The surface this antibody covers on its target, an ESAT-6-like protein from Paenibacillus, is helical and largely polar. Charged side chains and amides dominate, interrupted by alanine, glycine, a leucine and a tyrosine.

The target sequence: MPTPQEIRRQAANVNSAAEDVRREQSKNDSSAGQSSTWWKGEAGDTYRKEYAEISQEITKLLNRLRDLQSQLSRLAAGVQRADEERARARAAEEAAQRALAAAAKKK

The starting antibody Fv: VH: QVQLVQSGAEVKKPGASVKVSCKASGYPFLGYEIHWVRQAPGQGLEWMGRINPFDGDTKYAPRLQDRVTMTRDTSTSTVYMELSSLRSEDTAVYYCARLPNYWDDYWGQGTTVTVSS VL: DVVMTQSPLSLPVTLGQPASISCKSSQSLLKENGGDKLNWFQQRPGQSPRRLIYWADNRDSGVPDRFSGSGSGTDFTLKISRVEAEDVGVYYCMQNLEDPSTFGQGTRLEIK

Computed backbone of the complex, before any changes:
């Protein structure tokens, strides 16, 4: 079972992949946004409309990657909480055993 | 370089209408919604609505729905916000903004609309 | 409409000290299987607003790392670890889960 640290590393990897997509799409957006200055007419207009549709799908992809990152972060927190609760239970049992041992010594 | 450039300040009388323009450049205009947000003097921000430049679809704040109209002109990469039946409480700075998740936000410089008798 | 309530509304801070701004929504902003639809904006005197944080804890590019967002559901916090002179301005939270999008009342941050 992965540790909270391993799960958080996976969330960071998802975030890094999203940032790479975002960065490349920003370059494409700049080029597409500039195309109206040199590519006029119906073919250019069609290109810009088709580009906008693709750009919207890229944005949907980025939103899904963010959702995955959020899910991984919540999972890591849950695993960490469970680990901490197990450690607390173990410490309580050890303290109870020491108390019993100390009480036995007194008599 | 992404820019949103708004039209100049307006002074209007109550009952009139105002139409503020917002010209976008430096990014694919059709791919991103434009929001309108206003700010009365000394007050906070109020969302007015949004428009999708691809198909012209709009959503308006219910408080303003009967008086606001947002349109776009794809040939000039410009959106417009028209507010009718102006009242003194409509005195504000009006901003257009591109506010996508994951992408940087960009705001126009603001357009002051003053409604006075 | 989702009501966004900020506190404090006025926040005098000593330069170099931390600052914390609270934002509470009248309903949960957590989209199922997603992040909270809560944004933080900064408006410096005489300027247009600028987004600092989207989806509760994601810093926009170019935003200094002394700004951080946290919280989930209905309770959110913006923190500035070490306030600098350039941080003077008004800070707004905004939800974009439900239409109409709504802003908090704003928190004015001042250097005392």
């Amino acid at each position: 079972m992965p540790t909270p640290q391993e799960i958080r590393r996976q969330a960071a990897n998802v975030n890094s992949a999203a940032e790479d997509v975002r960065r490349e799409q920003s370059k494409n957006d700049s080029s597409a946004g500039q195309s109206s200055t040199w590519w006029k007419g119906e073919a250019g207009d069609t290109y810009r409309k088709e580009y906008a549709e693709i750009s919207q799908e890229i944005t949907k992809l980025l939103n899904r990657l963010r959702d995955l990152q959020s899910q991984l972060s919540r999972l890591a927190a849950g695993v960490q909480r469970a680990d901490e609760e197990r450690a607390r239970a173990r410490a309580a049992e050890e303290a109870a055993q020491r108390a019993l041992a100390a009480a036995a010594k007194k008599k | 370089q992404v820019q949103l450039v708004q039209s100049g300040a307006e002074v209007k009388k109550p009952g009139a209408s105002v139409k503020v323009s917002c010209k976008a450049s430096g990014y694919p205009f059709l791919g991103y919604e434009i929001h309108w947000v206003r700010q009365a003097p000394g007050q906070g921000l109020e969302w007015m609505g949004r428009i999708n430049p691809f198909d012209g679809d709009t959503k308006y704040a219910p408080r303003l729905q009967d008086r606001v109209t947002m349109t776009r002109d794809t040939s000039t990469s410009t959106v417009y916000m028209e507010l009718s039946s102006l009242r003194s409480e409509d005195t504000a700075v009006y901003y257009c903004a591109r506010l996508p998740n994951y992408w940087d936000d960009y705001w126009g410089q603001g357009t002051t609309v003053t409604v006075s008798s | 409409d989702v009501v966004m309530t900020q506190s404090p509304l006025s926040l005098p801070v000593t330069l170099g000290q931390p600052a914390s701004i609270s934002c509470k929504s009248s309903q949960s902003l957590l989209k199922e299987n997603g992040g909270d639809k809560l944004n933080w904006f900064q408006q410096r005197p005489g300027q247009s607003p600028r987004r600092l944080i989207y989806w509760a804890d994601n810093r926009d590019s170019g935003v200094p790392d002394r700004f951080s967002g946290s919280g989930s559901g209905t309770d959110f916090t913006l923190k500035i670890s070490r306030v600098e002179a350039e941080d003077v301005g008004v800070y707004y939270c905004m939800q974009n889960l439900e239409d109409p999008s709504t802003f908090g009342q704003g928190t004015r941050l001042e250097i005392k």

Every structure and binding effect here is a computed prediction, not something measured in a laboratory. Antibody residues are marked heavy or light and numbered sequentially along each chain; unmarked residues are the target's. Each trial modifies the template, the best design so far.

The first trial mutates heavy tyrosine 27 to valine and heavy tyrosine 102 to isoleucine. The former grazes Asp29 and Gly33, while the latter packs against and hydrogen-bonds to Leu62 and Arg66. Here is the call: predicted binding is down. No reliable pose emerges, and losing the better-connected heavy Tyr102 seems the likelier cause.

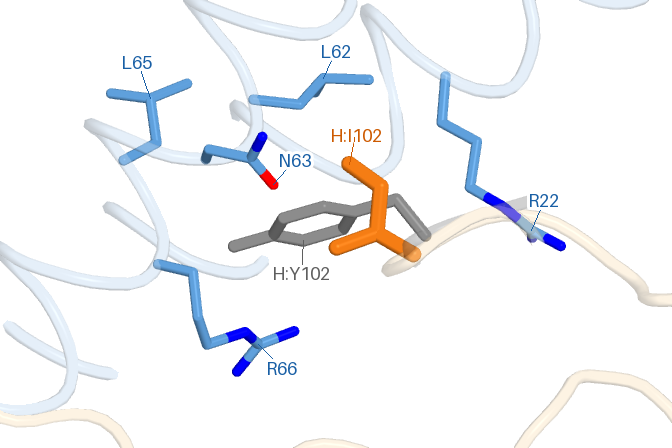
Heavy tyrosine 102 (gray) to isoleucine (orange), overlaid on the template's pose, with target residues including Leu62 and Arg66 in blue. Here and below, any dashes link polar atoms that lie close in one sampled model; the text follows the consensus of the predictions, so the two can differ.

Next come heavy tyrosine 27 to phenylalanine, at that same glancing contact, and light asparagine 58 to arginine, replacing a hydrogen-bond partner of Arg66. The computed verdict is beneficial, and both mutations enter the template. Light Arg58 lies against Arg66 despite their like charges and hydrogen-bonds to Gln69, while heavy Phe27 only brushes Gly33. Arginine's longer reach may help, though neither mutation is tested alone.

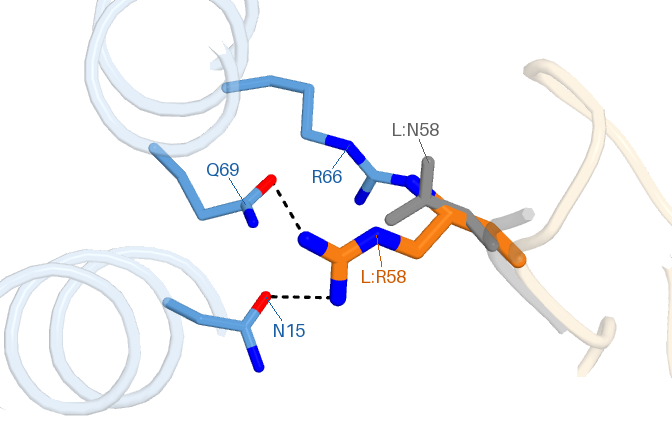
Light asparagine 58 to arginine, with target Asn15, Arg66 and Gln69.

The third trial combines heavy proline 28 to lysine, heavy phenylalanine 54 to tyrosine and light arginine 58 to glutamate. The proline rests on Asp29, Ala32, Gly33 and Tyr51, the phenylalanine on Lys49, Ala52 and Glu53, and the arginine on Arg66. If the binder takes these on, its engagement is predicted to be severely impaired. The variant cannot be placed with confidence; perhaps a charged lysine suits the proline's snug patch poorly.

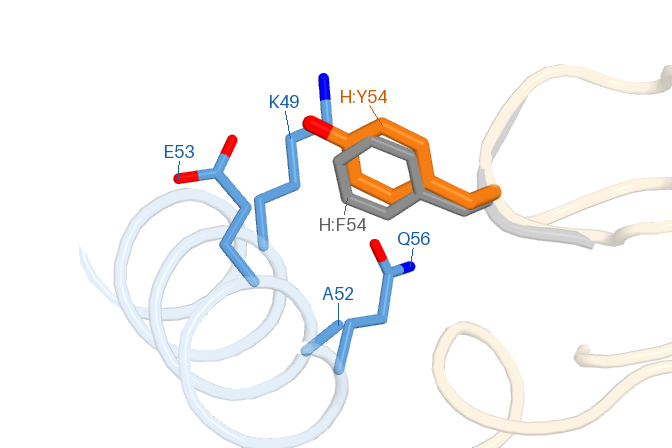
Heavy phenylalanine 54 to tyrosine, overlaid on the template's pose near target Lys49, Ala52 and Glu53.

Heavy leucine 30 to tryptophan and heavy tyrosine 32 to tryptophan arrive with light asparagine 33 to serine. The leucine touches Arg48 and Lys49, the tyrosine hydrogen-bonds to Asp29, and the asparagine's backbone bonds to Gln71. The call for this trio: modelled binding is sharply down. Without a trustworthy pose, crowding by two bulky indole rings is only a guess.

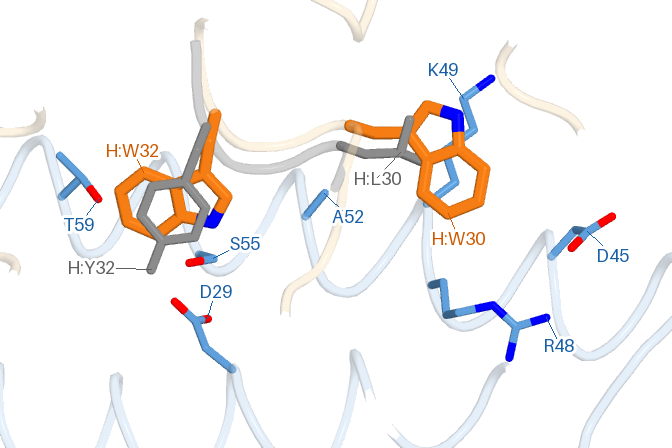
Heavy leucine 30 and heavy tyrosine 32 to tryptophan, with target Asp29, Arg48 and Lys49.

Another trial pairs heavy proline 28 to glutamate with light asparagine 33 to glutamine, revisiting the packing around Asp29 and the bond to Gln71. The predicted verdict is strongly detrimental. No dependable pose results, but an acid placed beside Asp29 could well be repelled.

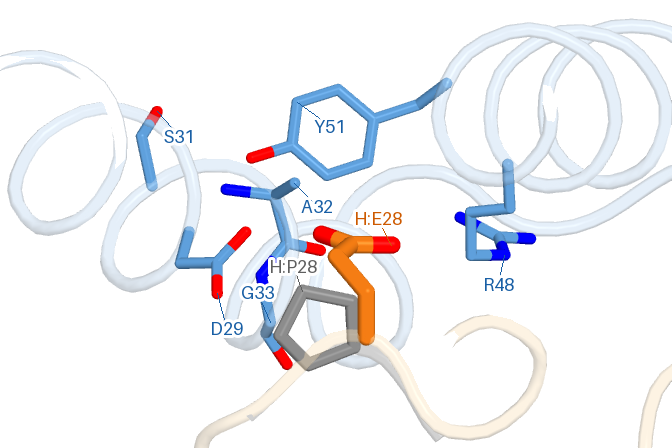
Heavy proline 28 to glutamate, overlaid on the template's pose near target Asp29, Ala32 and Tyr51.

Now heavy phenylalanine 27 and heavy tyrosine 102 both go to serine. The first skims Gly33; the second, in this template, leans on Arg22 and Leu62 and hydrogen-bonds to Asn63. With these mutations, engagement is expected to be badly impaired. The pose is again uncertain. As in the first trial, both rings vanish together, suggesting that at least one matters.

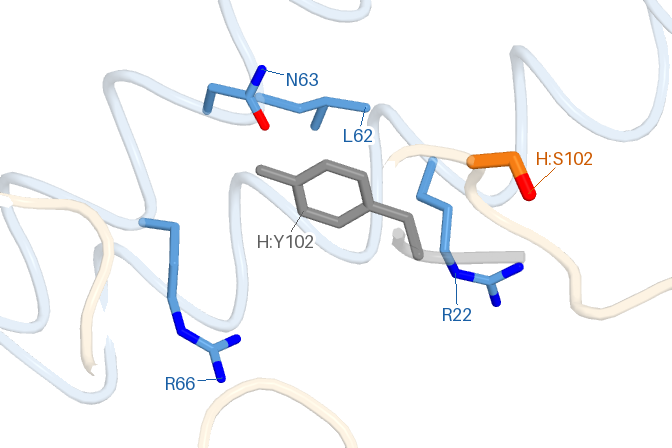
Heavy tyrosine 102 to serine, overlaid on the template's pose near target Arg22, Leu62 and Asn63.

Heavy phenylalanine 27 to tyrosine, beside Gly33, is tried with light aspartate 57 to tryptophan, which replaces a salt bridge to Arg66. Here the call is that predicted binding is far down. There is no convincing pose, but the starting design accommodates heavy Tyr27, so suspicion falls on trading the acid for a large, neutral ring.

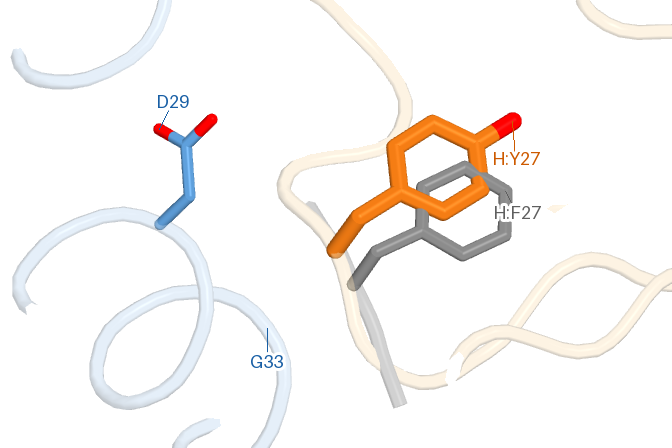
Heavy phenylalanine 27 to tyrosine, with target Asp29 and Gly33.

Heavy phenylalanine 27 to tyrosine appears again, now with heavy asparagine 52 to leucine and heavy phenylalanine 54 to tyrosine. The asparagine has no steady partner, and heavy Phe54 covers Lys49, Ala52 and Glu53. The modelled verdict is inconsequential, so the template stays. Heavy Tyr54 keeps that packing and adds a hydrogen bond to Glu53, while heavy Leu52 just reaches Gln56. Both tyrosines look tolerable, which points to their companion mutations in the third and seventh trials.

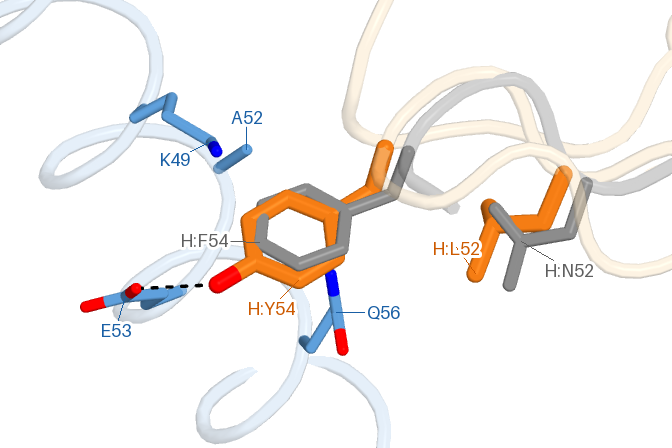
Heavy phenylalanine 54 to tyrosine and heavy asparagine 52 to leucine, with target Glu53 and Gln56.

The ninth trial takes heavy proline 28 to phenylalanine, heavy phenylalanine 54 to lysine and light lysine 37 to tyrosine. The old heavy residues sit on the Ala32 and Glu53 patches respectively; light Lys37 makes no lasting contact. If the binder adopts all three, its predicted engagement is enhanced, and this becomes the template.

Heavy Phe28 keeps the proline's contacts and extends to Ala52, heavy Lys54 hydrogen-bonds to Gln56, and light Tyr37 bonds to Asp67. Further bonds form from heavy Asn52 and the heavy Leu30 backbone to Gln56, and from heavy Asn101 to Asn63. Small alanines and glycine plausibly leave room for a flat ring, though the credit belongs to the set.

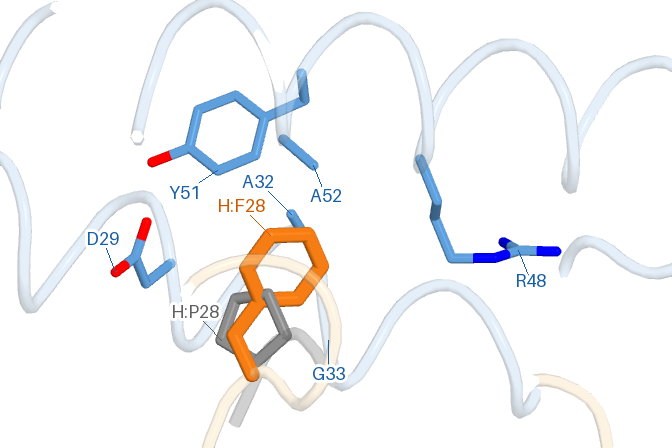
Heavy proline 28 to phenylalanine, with target Ala32, Gly33, Tyr51 and Ala52.

Light glycine 34 to methionine comes with light tyrosine 37 to phenylalanine. The glycine's backbone hydrogen-bonds to Arg74, the tyrosine to Asp67. The call for the pair: computed binding is steeply down. Both bonds disappear, with light Met34 settling against Asn63 and light Phe37 finding no stable partner. The missing hydroxyl probably costs one bond, and a side chain in place of glycine may reshape the loop.

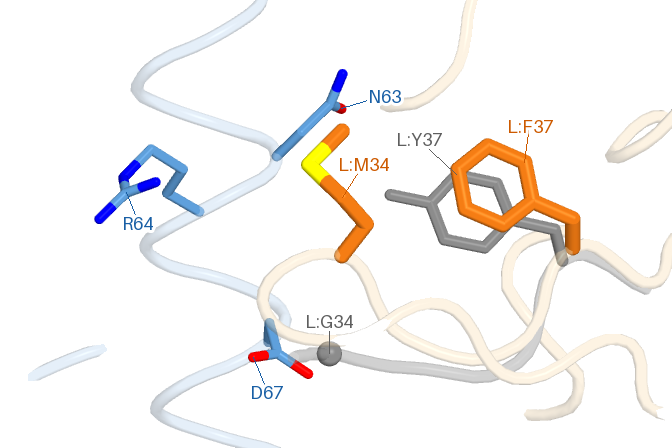
Light glycine 34 to methionine and light tyrosine 37 to phenylalanine near target Asn63 and Asp67, with the template overlaid on the variant's pose.

Next are heavy glutamate 33 to asparagine and heavy tryptophan 103 to glutamine. The glutamate has no consistent contact, whereas the tryptophan presses on Arg22 and Gln25. The predicted verdict is beneficial, and both are carried forward. Heavy Asn33 remains unengaged and heavy Gln103 merely grazes Gln25 and Ser26, so their own contacts do not explain the gain. It may be indirect: the heavy Tyr102 backbone now bonds to Arg22, and light Arg58 forms a salt bridge with Glu19.

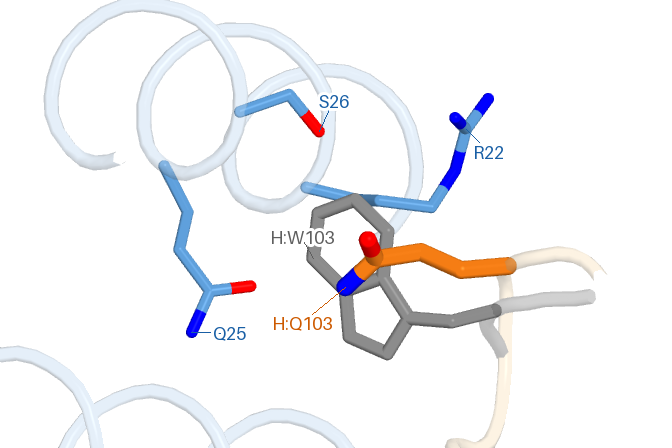
Heavy tryptophan 103 to glutamine, with target Arg22, Gln25 and Ser26.

Light lysine 31 to glutamine and light glycine 34 to threonine alter a salt-bridge partner of Asp67 and the residue whose backbone meets Arg74. Should the binder take these on, engagement is expected to be greatly impaired. No pose is reliable. Glutamine lacks the charge to pair with aspartate, and branched threonine may restrict a bend that glycine allows.

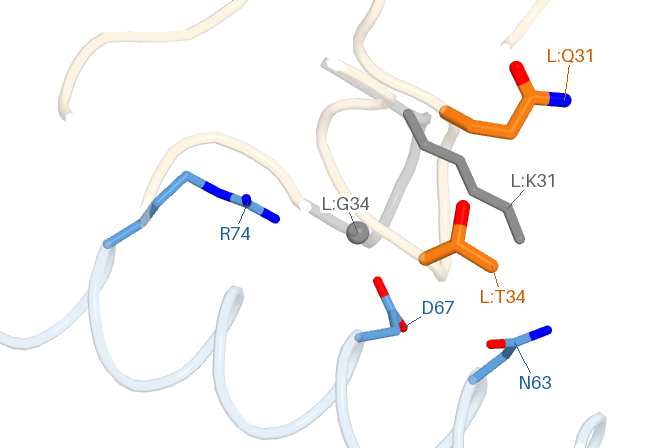
Light lysine 31 to glutamine and light glycine 34 to threonine, with target Asp67 and Arg74.

The following trial mutates heavy phenylalanine 28 to histidine, light tyrosine 37 to arginine and light arginine 58 to tyrosine. In the template, these respectively cover the Ala32 patch, bond to Asp67, and engage Asn15 and Glu19. The call: predicted binding is a long way down.

Yet heavy His28 retains most of the packing and adds hydrogen bonds, light Arg37 forms a salt bridge with Asp67, and light Tyr58 bonds to Ser70 and the Arg66 backbone. These contacts hardly explain the drop. The cost may lie in two lost salt bridges, light Arg58 to Glu19 and light Lys31 to Asp67, or in burying a more polar ring.

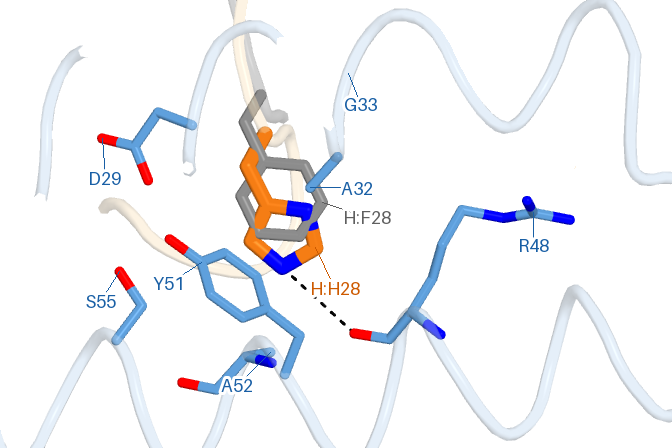
Heavy phenylalanine 28 to histidine, with target Asp29, Arg48, Tyr51 and Ala52.

Heavy tyrosine 32 to asparagine and light lysine 31 to arginine change the residues that hydrogen-bond to Asp29 and pair with Asp67, respectively. The computed verdict is inconsequential, leaving the template unchanged. Light Arg31 keeps the salt bridge while lying against the like-charged Arg64. Heavy Asn32 gives up Asp29 and only brushes Gln56, but new bonds from heavy Gln103 to Arg22 and Ser26 may compensate.

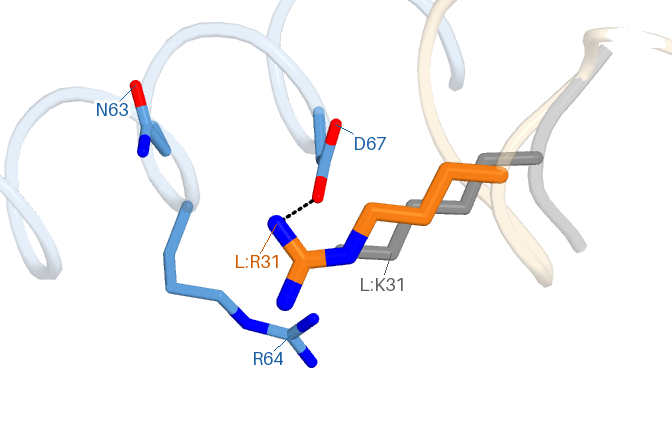
Light lysine 31 to arginine, with target Asn63, Arg64 and Asp67.

Heavy leucine 30 to asparagine is combined with light glycine 34 to threonine and light tryptophan 55 to tyrosine. The leucine nestles against Arg48 and Ala52, the glycine bonds to Arg74, and the tryptophan spans Asn63 and Arg66. If the binder takes on this set, modelled engagement is heavily impaired. Its pose is unresolved. Reduced packing could contribute, and every variant replacing light Gly34 fares much worse, though always alongside other mutations.

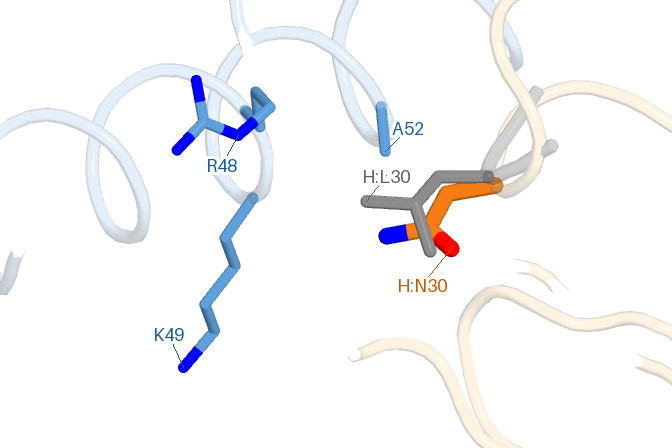
Heavy leucine 30 to asparagine, with target Arg48, Lys49 and Ala52.

The best design overall comes from the eleventh trial and is predicted to bind far better than the start. Its mutations install heavy Phe27, Phe28, Asn33, Lys54 and Gln103, together with light Tyr37 and light Arg58.

Its sequence: VH: QVQLVQSGAEVKKPGASVKVSCKASGFFFLGYNIHWVRQAPGQGLEWMGRINPKDGDTKYAPRLQDRVTMTRDTSTSTVYMELSSLRSEDTAVYYCARLPNYQDDYWGQGTTVTVSS VL: DVVMTQSPLSLPVTLGQPASISCKSSQSLLKENGGDYLNWFQQRPGQSPRRLIYWADRRDSGVPDRFSGSGSGTDFTLKISRVEAEDVGVYYCMQNLEDPSTFGQGTRLEIK

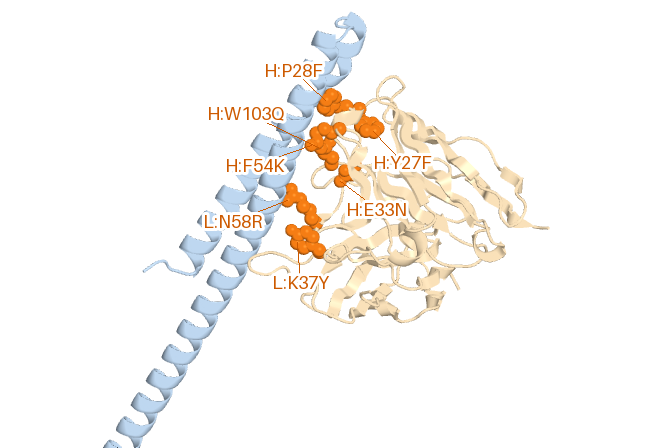
The whole final complex, with the target pale blue, the binder pale orange and side chains that differ from the start as orange spheres.

Against this target, the predictions favor a few well-placed rings surrounded by matched polar groups. On the heavy chain, that means phenylalanine at 28 over Ala32, Gly33 and Ala52, leucine at 30 beside Arg48, and tyrosine at 102 against Arg22 and Leu62. Heavy Lys54 pairs with Glu53 in the best design, while heavy positions 32 and 103 can accept smaller amides.

On the light chain, they favor a positive charge at 31 and a tyrosine at 37 for Asp67, glycine at 34 near Arg74, tryptophan at 55 and aspartate at 57 around Arg66, and arginine at 58 reaching Glu19. They disfavor designs with a charge at heavy 28, no ring at heavy 27 and 102, paired tryptophans at heavy 30 and 32, a side chain at light 34, or broken light-chain salt bridges. Because every trial changes several residues, each single-position preference remains an inference.